# Fitting an antibody Fv to a DUF1677 family protein

The target, a DUF1677 family protein from flowering plants (Mesangiospermae), poses a mixed chemical problem. Its strands and helices present acidic and basic side chains among hydrophobic ones, so a binder must cover nonpolar surface while finding partners for both kinds of charge.

Target sequence, possibly a single domain: MEDTQVVECRCCGMWEECTMDYIKRVKDQFGGVWVCGLCAEAIKDEQLRLGVEREAAMLVHAKFREIASVDPTIRIAQSLLQLLKKMISSSNANS

Starting Fv: VH: EVQLVQSGAEVKKPGASVKVSCKASGYDDDSYTSHWVRQAPGQGLEWMGRIYLDFGFTNYAQKFQGRVTMTRDTSISTAYMELSRLRSDDTAVYYCARPAFIYWGQGTLVTVSS VL: QSVLTQPPSVSEAPRQRVTISCSGSSSNIPVYNVHWYQQLPGKAPKLLIYYDNKRLAGVSDRFSGSKSGTSASLAISGLQSEDEADYYCAASDLSGTTYVFGGGTKLTVL

Structure prediction before any mutation:
């Protein structure tokens, strides 16, 4: 039986129940922190586009949660993105 | 194997402040938020707020805005909650929880008595 | 004030089914993620159900969550004496910025 945990995406706050092996693999790629699949891809794209270290790209990306806390329009956009991520995560969970 | 160990019980007088600590042990840097929840005797759970441990940003429940301050010291893996201008109805067990309310501290009883 | 309302107590016989309701408003339950917690006497709360209907690994399939309209429900089938506890619904906005608990429901298995 695989051990699992519910983890929180450092960047967007989405919760996901993951195997310990998957959590470790993601942490190995992202400086010891867990991020969800969509945030991971966005961080990689930003890293390549801007030529910055992955950690710096992660910090910039994580700022999005702070902006959503003070801007209702950004909060709505973040909520729609979270709904989409939830739908995609549910689709992929049957593997 | 994350453990959240909170500071010990406290007795305070009305008008004072209390600062509760919550130290994580047996974990790395996978905790990104720390939540605080309280429970008055015989009552339900009440969310007080959260702090983002890496940036220090906070979101407080409206009821506690102006009286609660959440801070952290990442060098010792510790989050703090301070509640000021205490009154008798602040008597409660105060819990820390992170990341997604999976790991909970043991609770800290704060008694406010005149 | 945005409040999640739960019945203060419910009771039901062993092996029966019970449903615990969590009533909110159009501004929270339909658009937020709903979670359910069990609190055994003297213990910290424990997550059972998250994101409306996802059961945490290790939680019995006797527990299920659902929501419809402005209300969410936790169903417990095949009631056992160890199910006696307080149960809380909670809701978080989709960005995870705010969080609110229901008032809690004491379940008694008679």
């Amino acid at each position: 039986m695989e051990d699992t945990q519910v983890v929180e995406c450092r960047c967007c706050g989405m919760w996901e129940e993951c195997t310990m092996d998957y959590i470790k693999r993601v942490k190995d790629q992202f400086g010891g922190v867990w991020v969800c699949g969509l945030c991971a891809e966005a961080i990689k794209d930003e890293q390549l586009r801007l030529g910055v270290e992955r950690e710096a790209a992660m910090l910039v990306h994580a700022k999005f949660r702070e902006i959503a806390s003070v801007d209702p329009t950004i909060r709505i956009a973040q909520s729609l993105l979270q709904l989409l991520k939830k739908m995609i995560s549910s689709s992929n969970a049957n593997s | 194997e994350v453990q959240l160990v909170q500071s010990g019980a406290e007795v305070k007088k009305p008008g004072a402040s209390v600062k509760v600590s919550c130290k994580a042990s047996g974990y790395d840097d996978d905790s990104y938020t720390s939540h605080w929840v309280r429970q008055a005797p015989g009552q339900g759970l009440e969310w007080m707020g959260r702090i983002y441990l890496d940036f220090g940003f906070t979101n407080y429940a409206q009821k506690f805005q102006g009286r609660v301050t959440m801070t952290r010291d990442t060098s010792i893996s510790t989050a703090y909650m301070e509640l000021s201008r205490l009154r008798s109805d602040d008597t409660a067990v105060y819990y820390c929880a992170r990341p997604a309310f999976i790991y909970w501290g043991q609770g800290t009883l704060v008694t406010v008595s005149s | 004030q945005s409040v999640l309302t739960q019945p203060p107590s419910v009771s039901e016989a062993p092996r029966q089914r019970v449903t615990i309701s969590c009533s909110g408003s159009s501004s929270n339950i339909p658009v937020y993620n709903v979670h359910w917690y069990q609190q055994l006497p003297g213990k910290a709360p424990k997550l059972l159900i998250y994101y409306d209907n996802k059961r945490l690994a290790g939680v019995s399939d006797r527990f299920s969550g659902s929501k419809s309209g402005t209300s969410a429900s936790l169903a417990i089938s095949g009631l056992q004496s160890e199910d006696e506890a307080d149960y809380y619904c909670a809701a978080s906005d989709l960005s995870g910025t705010t969080y609110v608990f229901g008032g809690g429901t004491k379940l008694t298995v008679l």

The structures are predicted, and every outcome rests on computed interface scores rather than measurements. Numbering is sequential along each chain, with antibody residues marked heavy or light.

## Heavy Pro99→Val

Heavy Pro99, in CDR-H3, only grazes target Val6 and Glu8. The change is predicted to strengthen binding, and the mutant becomes the running best. Valine also makes only faint contact, now including target Val7, while heavy Arg50 and Tyr52 gain contacts with target Ser69. Removing proline's backbone constraint may let the loops settle better.

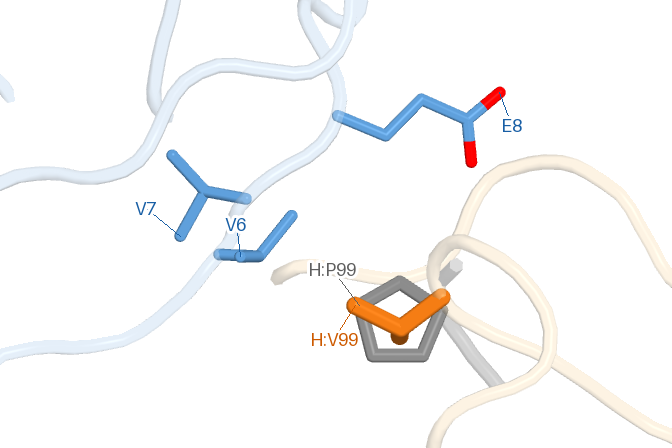
Heavy Pro99→Val beside target Val6, Val7 and Glu8, with the old side chain gray, the new one orange and target residues blue. Only one of the repeated predictions is pictured each time, with dashes for its possible hydrogen bonds; only those that persist from model to model count as bonds in the text.

## Heavy Arg50→Trp and Asn59→Ser, light Asn33→His and Leu94→Tyr

Heavy Arg50 and Asn59 hydrogen-bond to target Ser69, light Asn33 bonds to target Lys86, and light Leu94 rests against target Ser79 and Leu83. This mutant scores below the running best and is dropped. None of the replacements makes firm contact, so the losses probably add up.

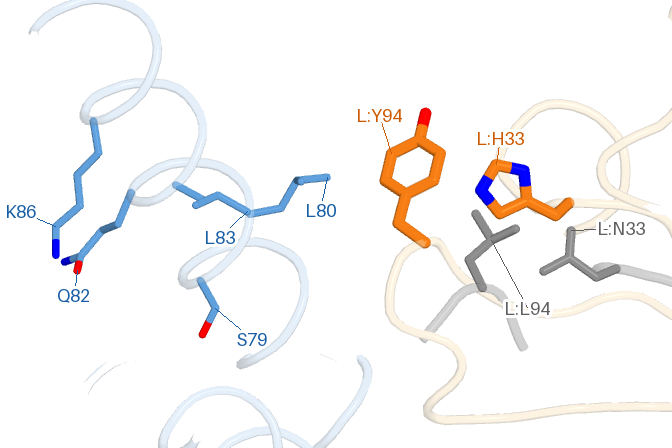
Light Leu94→Tyr and Asn33→His near target Ser79, Leu83 and Lys86.

## Heavy Asp54→Met, Thr58→Ile and Asn59→Arg, light Tyr51→Phe

Heavy Asp54 pairs with target Arg10, heavy Thr58 brushes target Val70, and heavy Asn59 bonds to the backbone of target Ser69. Light Tyr51 lies against target Trp15 and bonds to its backbone. The combination is predicted to be severely damaging and is discarded. No reliable pose emerges; removing several polar partners at once is a plausible cause.

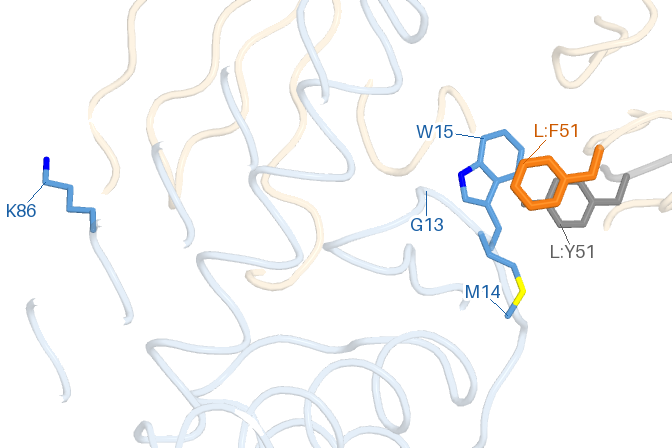
Light Tyr51→Phe near target Gly13, Met14 and Trp15.

## Heavy Tyr32→Val and Arg50→Ser

Heavy Tyr32 leans on target Arg10, and heavy Arg50 bonds to target Ser69. The pair is predicted to be tolerated, leaving the running best in place. Heavy Ser50 loses contact, but heavy Val32 meets target Glu8 and Arg10 and bonds to Glu8 through its own backbone. Gain and loss may cancel.

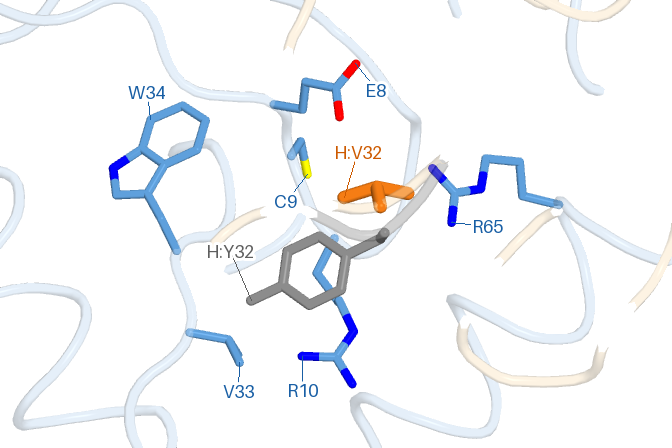
Heavy Tyr32→Val near target Glu8, Cys9 and Arg10.

## Heavy Tyr32→Lys and Tyr52→Asn

Heavy Tyr32 touches target Arg10, while heavy Tyr52 covers target Arg65, Glu66 and Ser69. The mutant is superior by the score and takes over as the running best.

Heavy Lys32 bonds to target Glu8 through its backbone, runs along the target loop from Arg10 to Gly13, and forms a salt bridge with target Glu66. That glutamate also gains a hydrogen bond from heavy Asn52 and a salt bridge from heavy Arg50. Surrounding the carboxylate with donors and positive charge likely explains the gain, though neither change is tested alone.

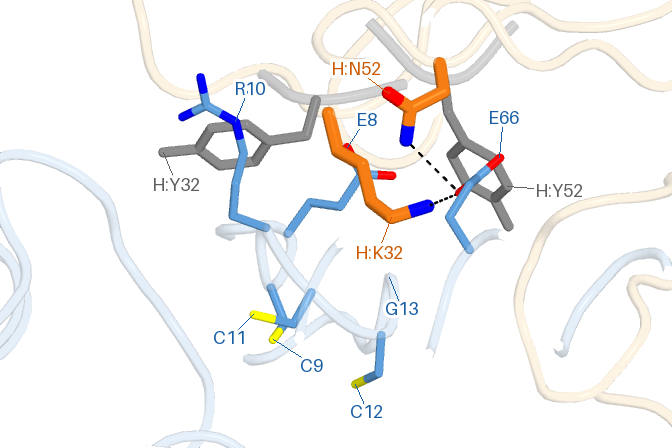
Heavy Tyr32→Lys and Tyr52→Asn with target Glu8, Arg10 and Glu66.

## Heavy Phe57→Thr and Ile102→Val, light Asn28→Tyr and Gly96→Asn

Heavy Phe57 sits against target Lys63, Glu66 and Ile67, and heavy Ile102 against target Val6. Light Asn28 and Gly96 have no lasting contact. Together the changes are predicted to be advantageous, and all are carried forward.

Heavy Thr57 adds a hydrogen bond to target Glu66, and light Asn96 meets target Trp15 while bonding to the backbone of target Gly13. Heavy Val102 keeps its predecessor's contact, and light Tyr28 makes none. The new polar contacts may help, but credit cannot be divided.

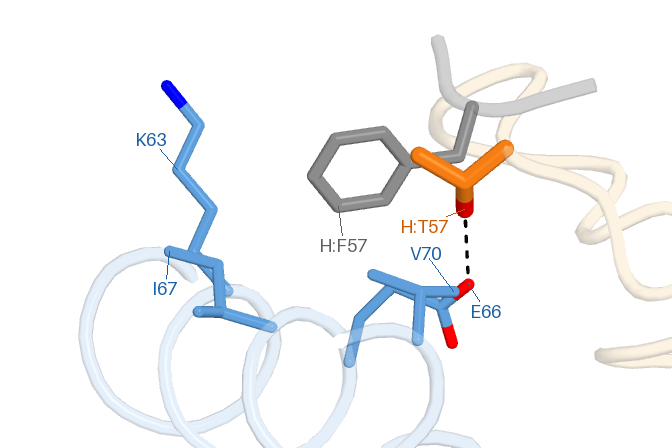
Heavy Phe57→Thr near target Lys63, Glu66 and Ile67.

## Heavy Asp30→Gly and Ser31→Tyr, light His35→Arg and Tyr51→Leu

Heavy Asp30 forms a salt bridge with target Lys27, and heavy Ser31 skims target Glu8 and Arg10. Light His35 and Tyr51 both press on target Trp15. The mutant scores far below the running best and is set aside. The model finds no dependable pose, perhaps because a charge pair and two rings around the tryptophan disappear together.

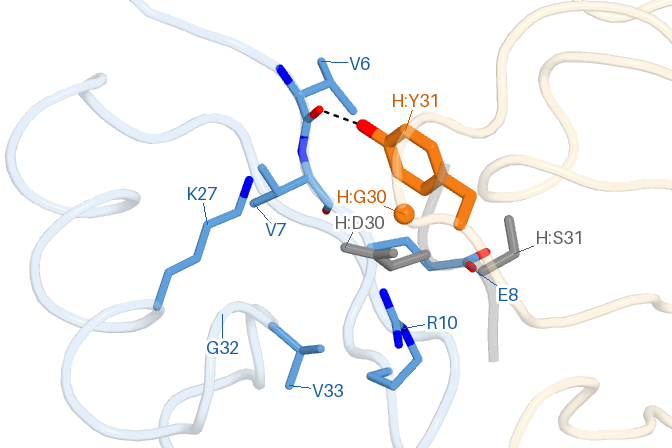
Heavy Ser31→Tyr and Asp30→Gly near target Glu8, Arg10 and Lys27.

## Heavy Asn52→Lys, light Ser26→Gln, Ser27→Tyr and Thr97→Lys

Heavy Asn52 bonds to target Glu66 and light Thr97 to target Ser69; the light serines make no stable contact. These changes are predicted to weaken binding greatly and are not kept.

Heavy Lys52 bonds instead to the backbone of target Arg10, and light Lys97 lies against target Glu66, while light Gln26 and Tyr27 stay clear. Heavy Lys32 loses its hold on target Glu8 and Glu66, suggesting that extra lysines crowd the existing network.

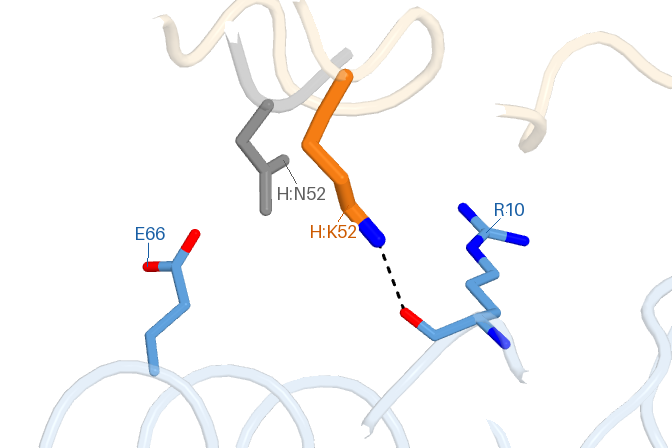
Heavy Asn52→Lys with target Arg10 and Glu66.

## Light Leu56→Pro and Thr97→Val

Light Leu56 lightly touches target Val6 and Glu17, and light Thr97 bonds to target Ser69. The mutant scores level with the running best, which stands. Light Pro56 is equally peripheral, and light Val97 gives up the hydrogen bond, which therefore seems dispensable.

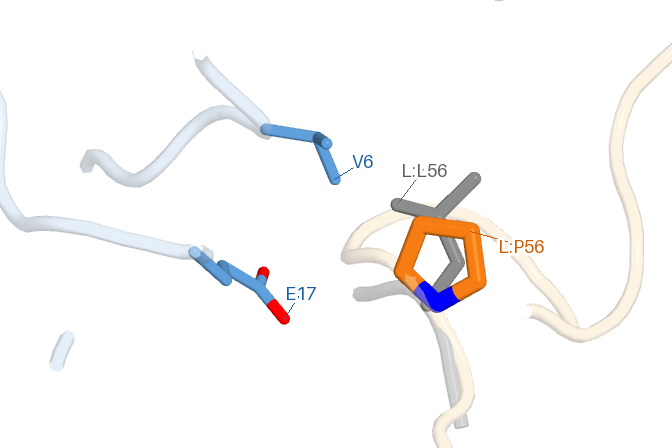
Light Leu56→Pro near target Val6 and Glu17.

## Heavy Thr57→Val, light Ala57→Pro

Heavy Thr57 bonds to target Glu66, and the backbone of light Ala57 to target Glu17. Predicted binding is essentially unchanged, and neither change is adopted. Heavy Val57 contacts target Glu66 and Val70, while light Pro57 contacts target Val6 and Glu17. Packing may compensate for the lost hydrogen bonds.

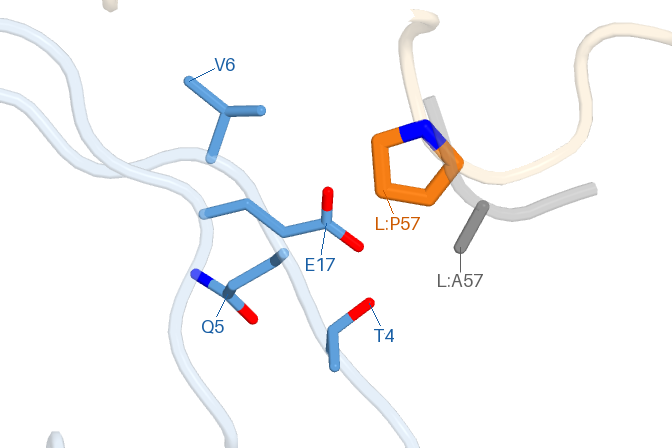
Light Ala57→Pro beside target Val6 and Glu17.

## Heavy Arg50→Ser, light Leu56→Val

Heavy Arg50 now pairs with target Glu66, while light Leu56 grazes target Val6 and Glu17. This mutant is inferior by the score and is left behind. Light Val56 reaches target Val6, but heavy Ser50 has no steady partner. The lost salt bridge is the likelier cause, since the same serine was tolerated in a mutant made before that bridge formed.

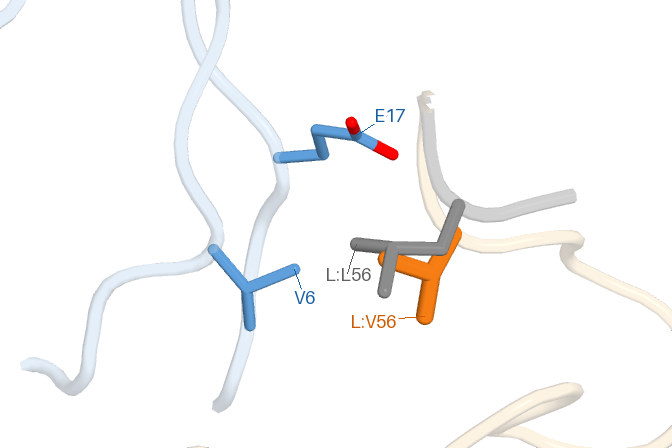
Light Leu56→Val near target Val6 and Glu17.

## Heavy Lys32→Asp, light Thr97→Trp

Heavy Lys32 engages target Glu8, Arg10 and Glu66, and light Thr97 bonds to target Ser69. The pair is predicted to weaken binding sharply and is rejected.

The pose shifts. Heavy Asp32 retains only target Arg10, light Trp97 wedges among target Cys12, Gly13, Arg65 and Glu66, and heavy Phe55 leaves target Leu59. Charge reversal near the glutamates, added bulk, or both could be responsible.

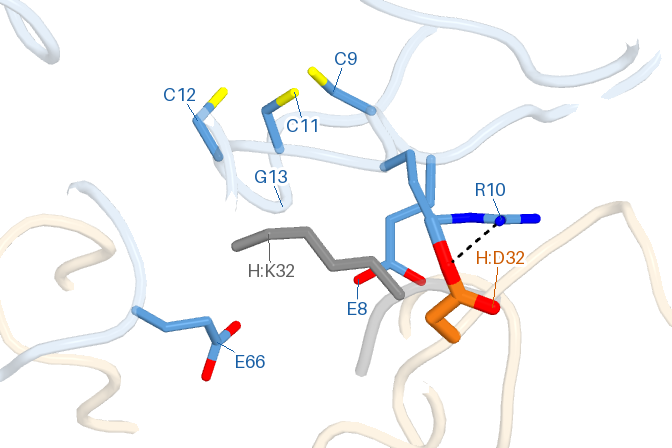
Heavy Lys32→Asp with target Glu8, Arg10 and Glu66.

## Heavy Phe55→Val

Heavy Phe55, in CDR-H2, covers target Leu59, Ala62, Lys63 and Glu66. The mutant falls far below the running best by the score, so phenylalanine stays. Valine makes no lasting contact and is apparently too short to reach this helical face.

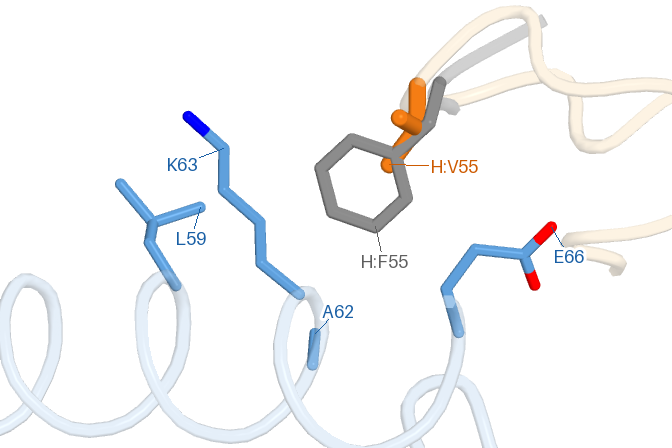
Heavy Phe55→Val beside target Leu59, Ala62, Lys63 and Glu66.

## Heavy Ala100→Gly, light Asn96→Gly

Both original residues touch target Trp15, and light Asn96 also bonds to the backbone of target Gly13. The changes are predicted to be neutral and are not retained. Heavy Gly100 hardly reaches the tryptophan, and light Gly96 loses contact, suggesting that these side chains contribute little.

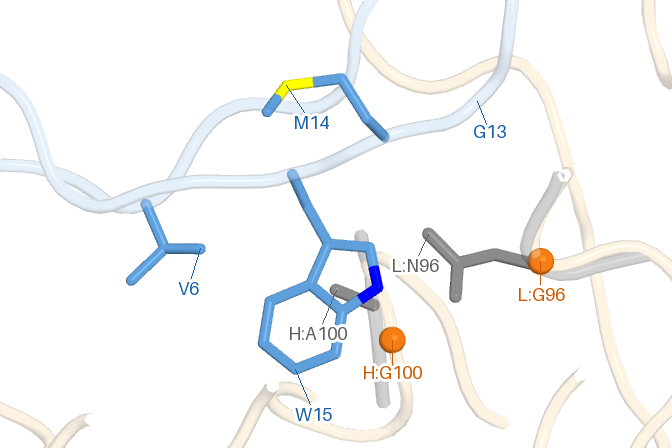
Light Asn96→Gly and heavy Ala100→Gly near target Gly13 and Trp15.

## Heavy Thr33→Ser, light Tyr99→Phe

Heavy Thr33 bonds to target Glu8 through both backbone and side chain, and light Tyr99 rests on target Trp15. This mutant scores above the running best and replaces it.

Heavy Ser33 keeps only the backbone bond, and light Phe99 preserves the ring contact. Those contacts do not explain the gain, but others appear: heavy Lys32 bonds to the backbone of target Cys11, light Val31 meets target Ser79, and light Asp52 pairs with target Lys86.

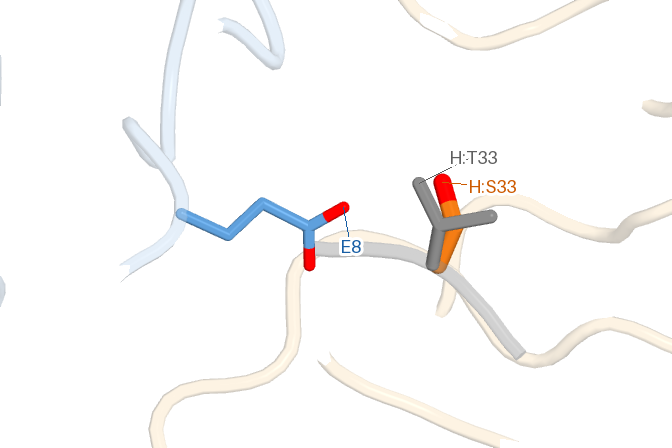
Heavy Thr33→Ser beside target Glu8.

## What the predictions favor

That last mutant is the overall best, scoring far above the start with a confidently predicted interface. It carries heavy Lys32, Ser33, Asn52, Thr57, Val99 and Val102, with light Tyr28, Asn96 and Phe99.

Final Fv: VH: EVQLVQSGAEVKKPGASVKVSCKASGYDDDSKSSHWVRQAPGQGLEWMGRINLDFGTTNYAQKFQGRVTMTRDTSISTAYMELSRLRSDDTAVYYCARVAFVYWGQGTLVTVSS VL: QSVLTQPPSVSEAPRQRVTISCSGSSSYIPVYNVHWYQQLPGKAPKLLIYYDNKRLAGVSDRFSGSKSGTSASLAISGLQSEDEADYYCAASDLSNTTFVFGGGTKLTVL

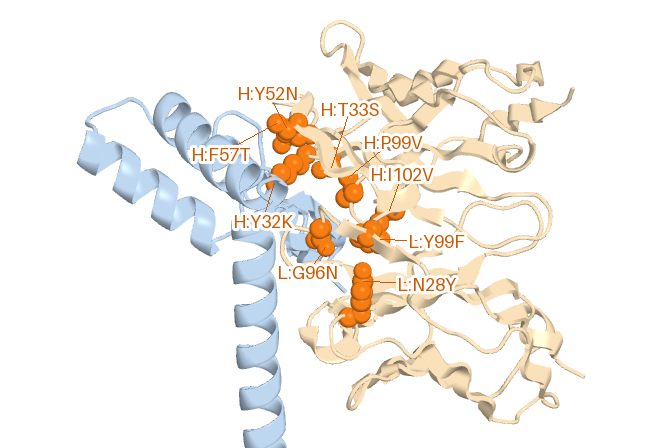
The final complex, with the target pale blue, the binder pale orange and side chains that differ from the start as orange spheres.

Single changes give the clearest evidence: the predictions favor a large hydrophobic side chain, phenylalanine, at heavy 55 against the target's Leu59 helix, and valine over proline at heavy 99.

Combined changes point to positive charge at heavy 32 and 50, plus a small neutral donor at heavy 52, around target Glu66. The best design also surrounds target Trp15 with rings at light 35, 50, 51 and 99. It places aspartates at heavy 30, heavy 54 and light 52, opposite target Lys27, Arg10 and Lys86 respectively.

Light 56, position 57 of both chains, light 96 and heavy 100 appear more forgiving. The predictions argue against shrinking heavy 55 and, less certainly, against an acid at heavy 32, lysine at heavy 52, long or bulky residues at light 97, and removing several polar or aromatic partners together.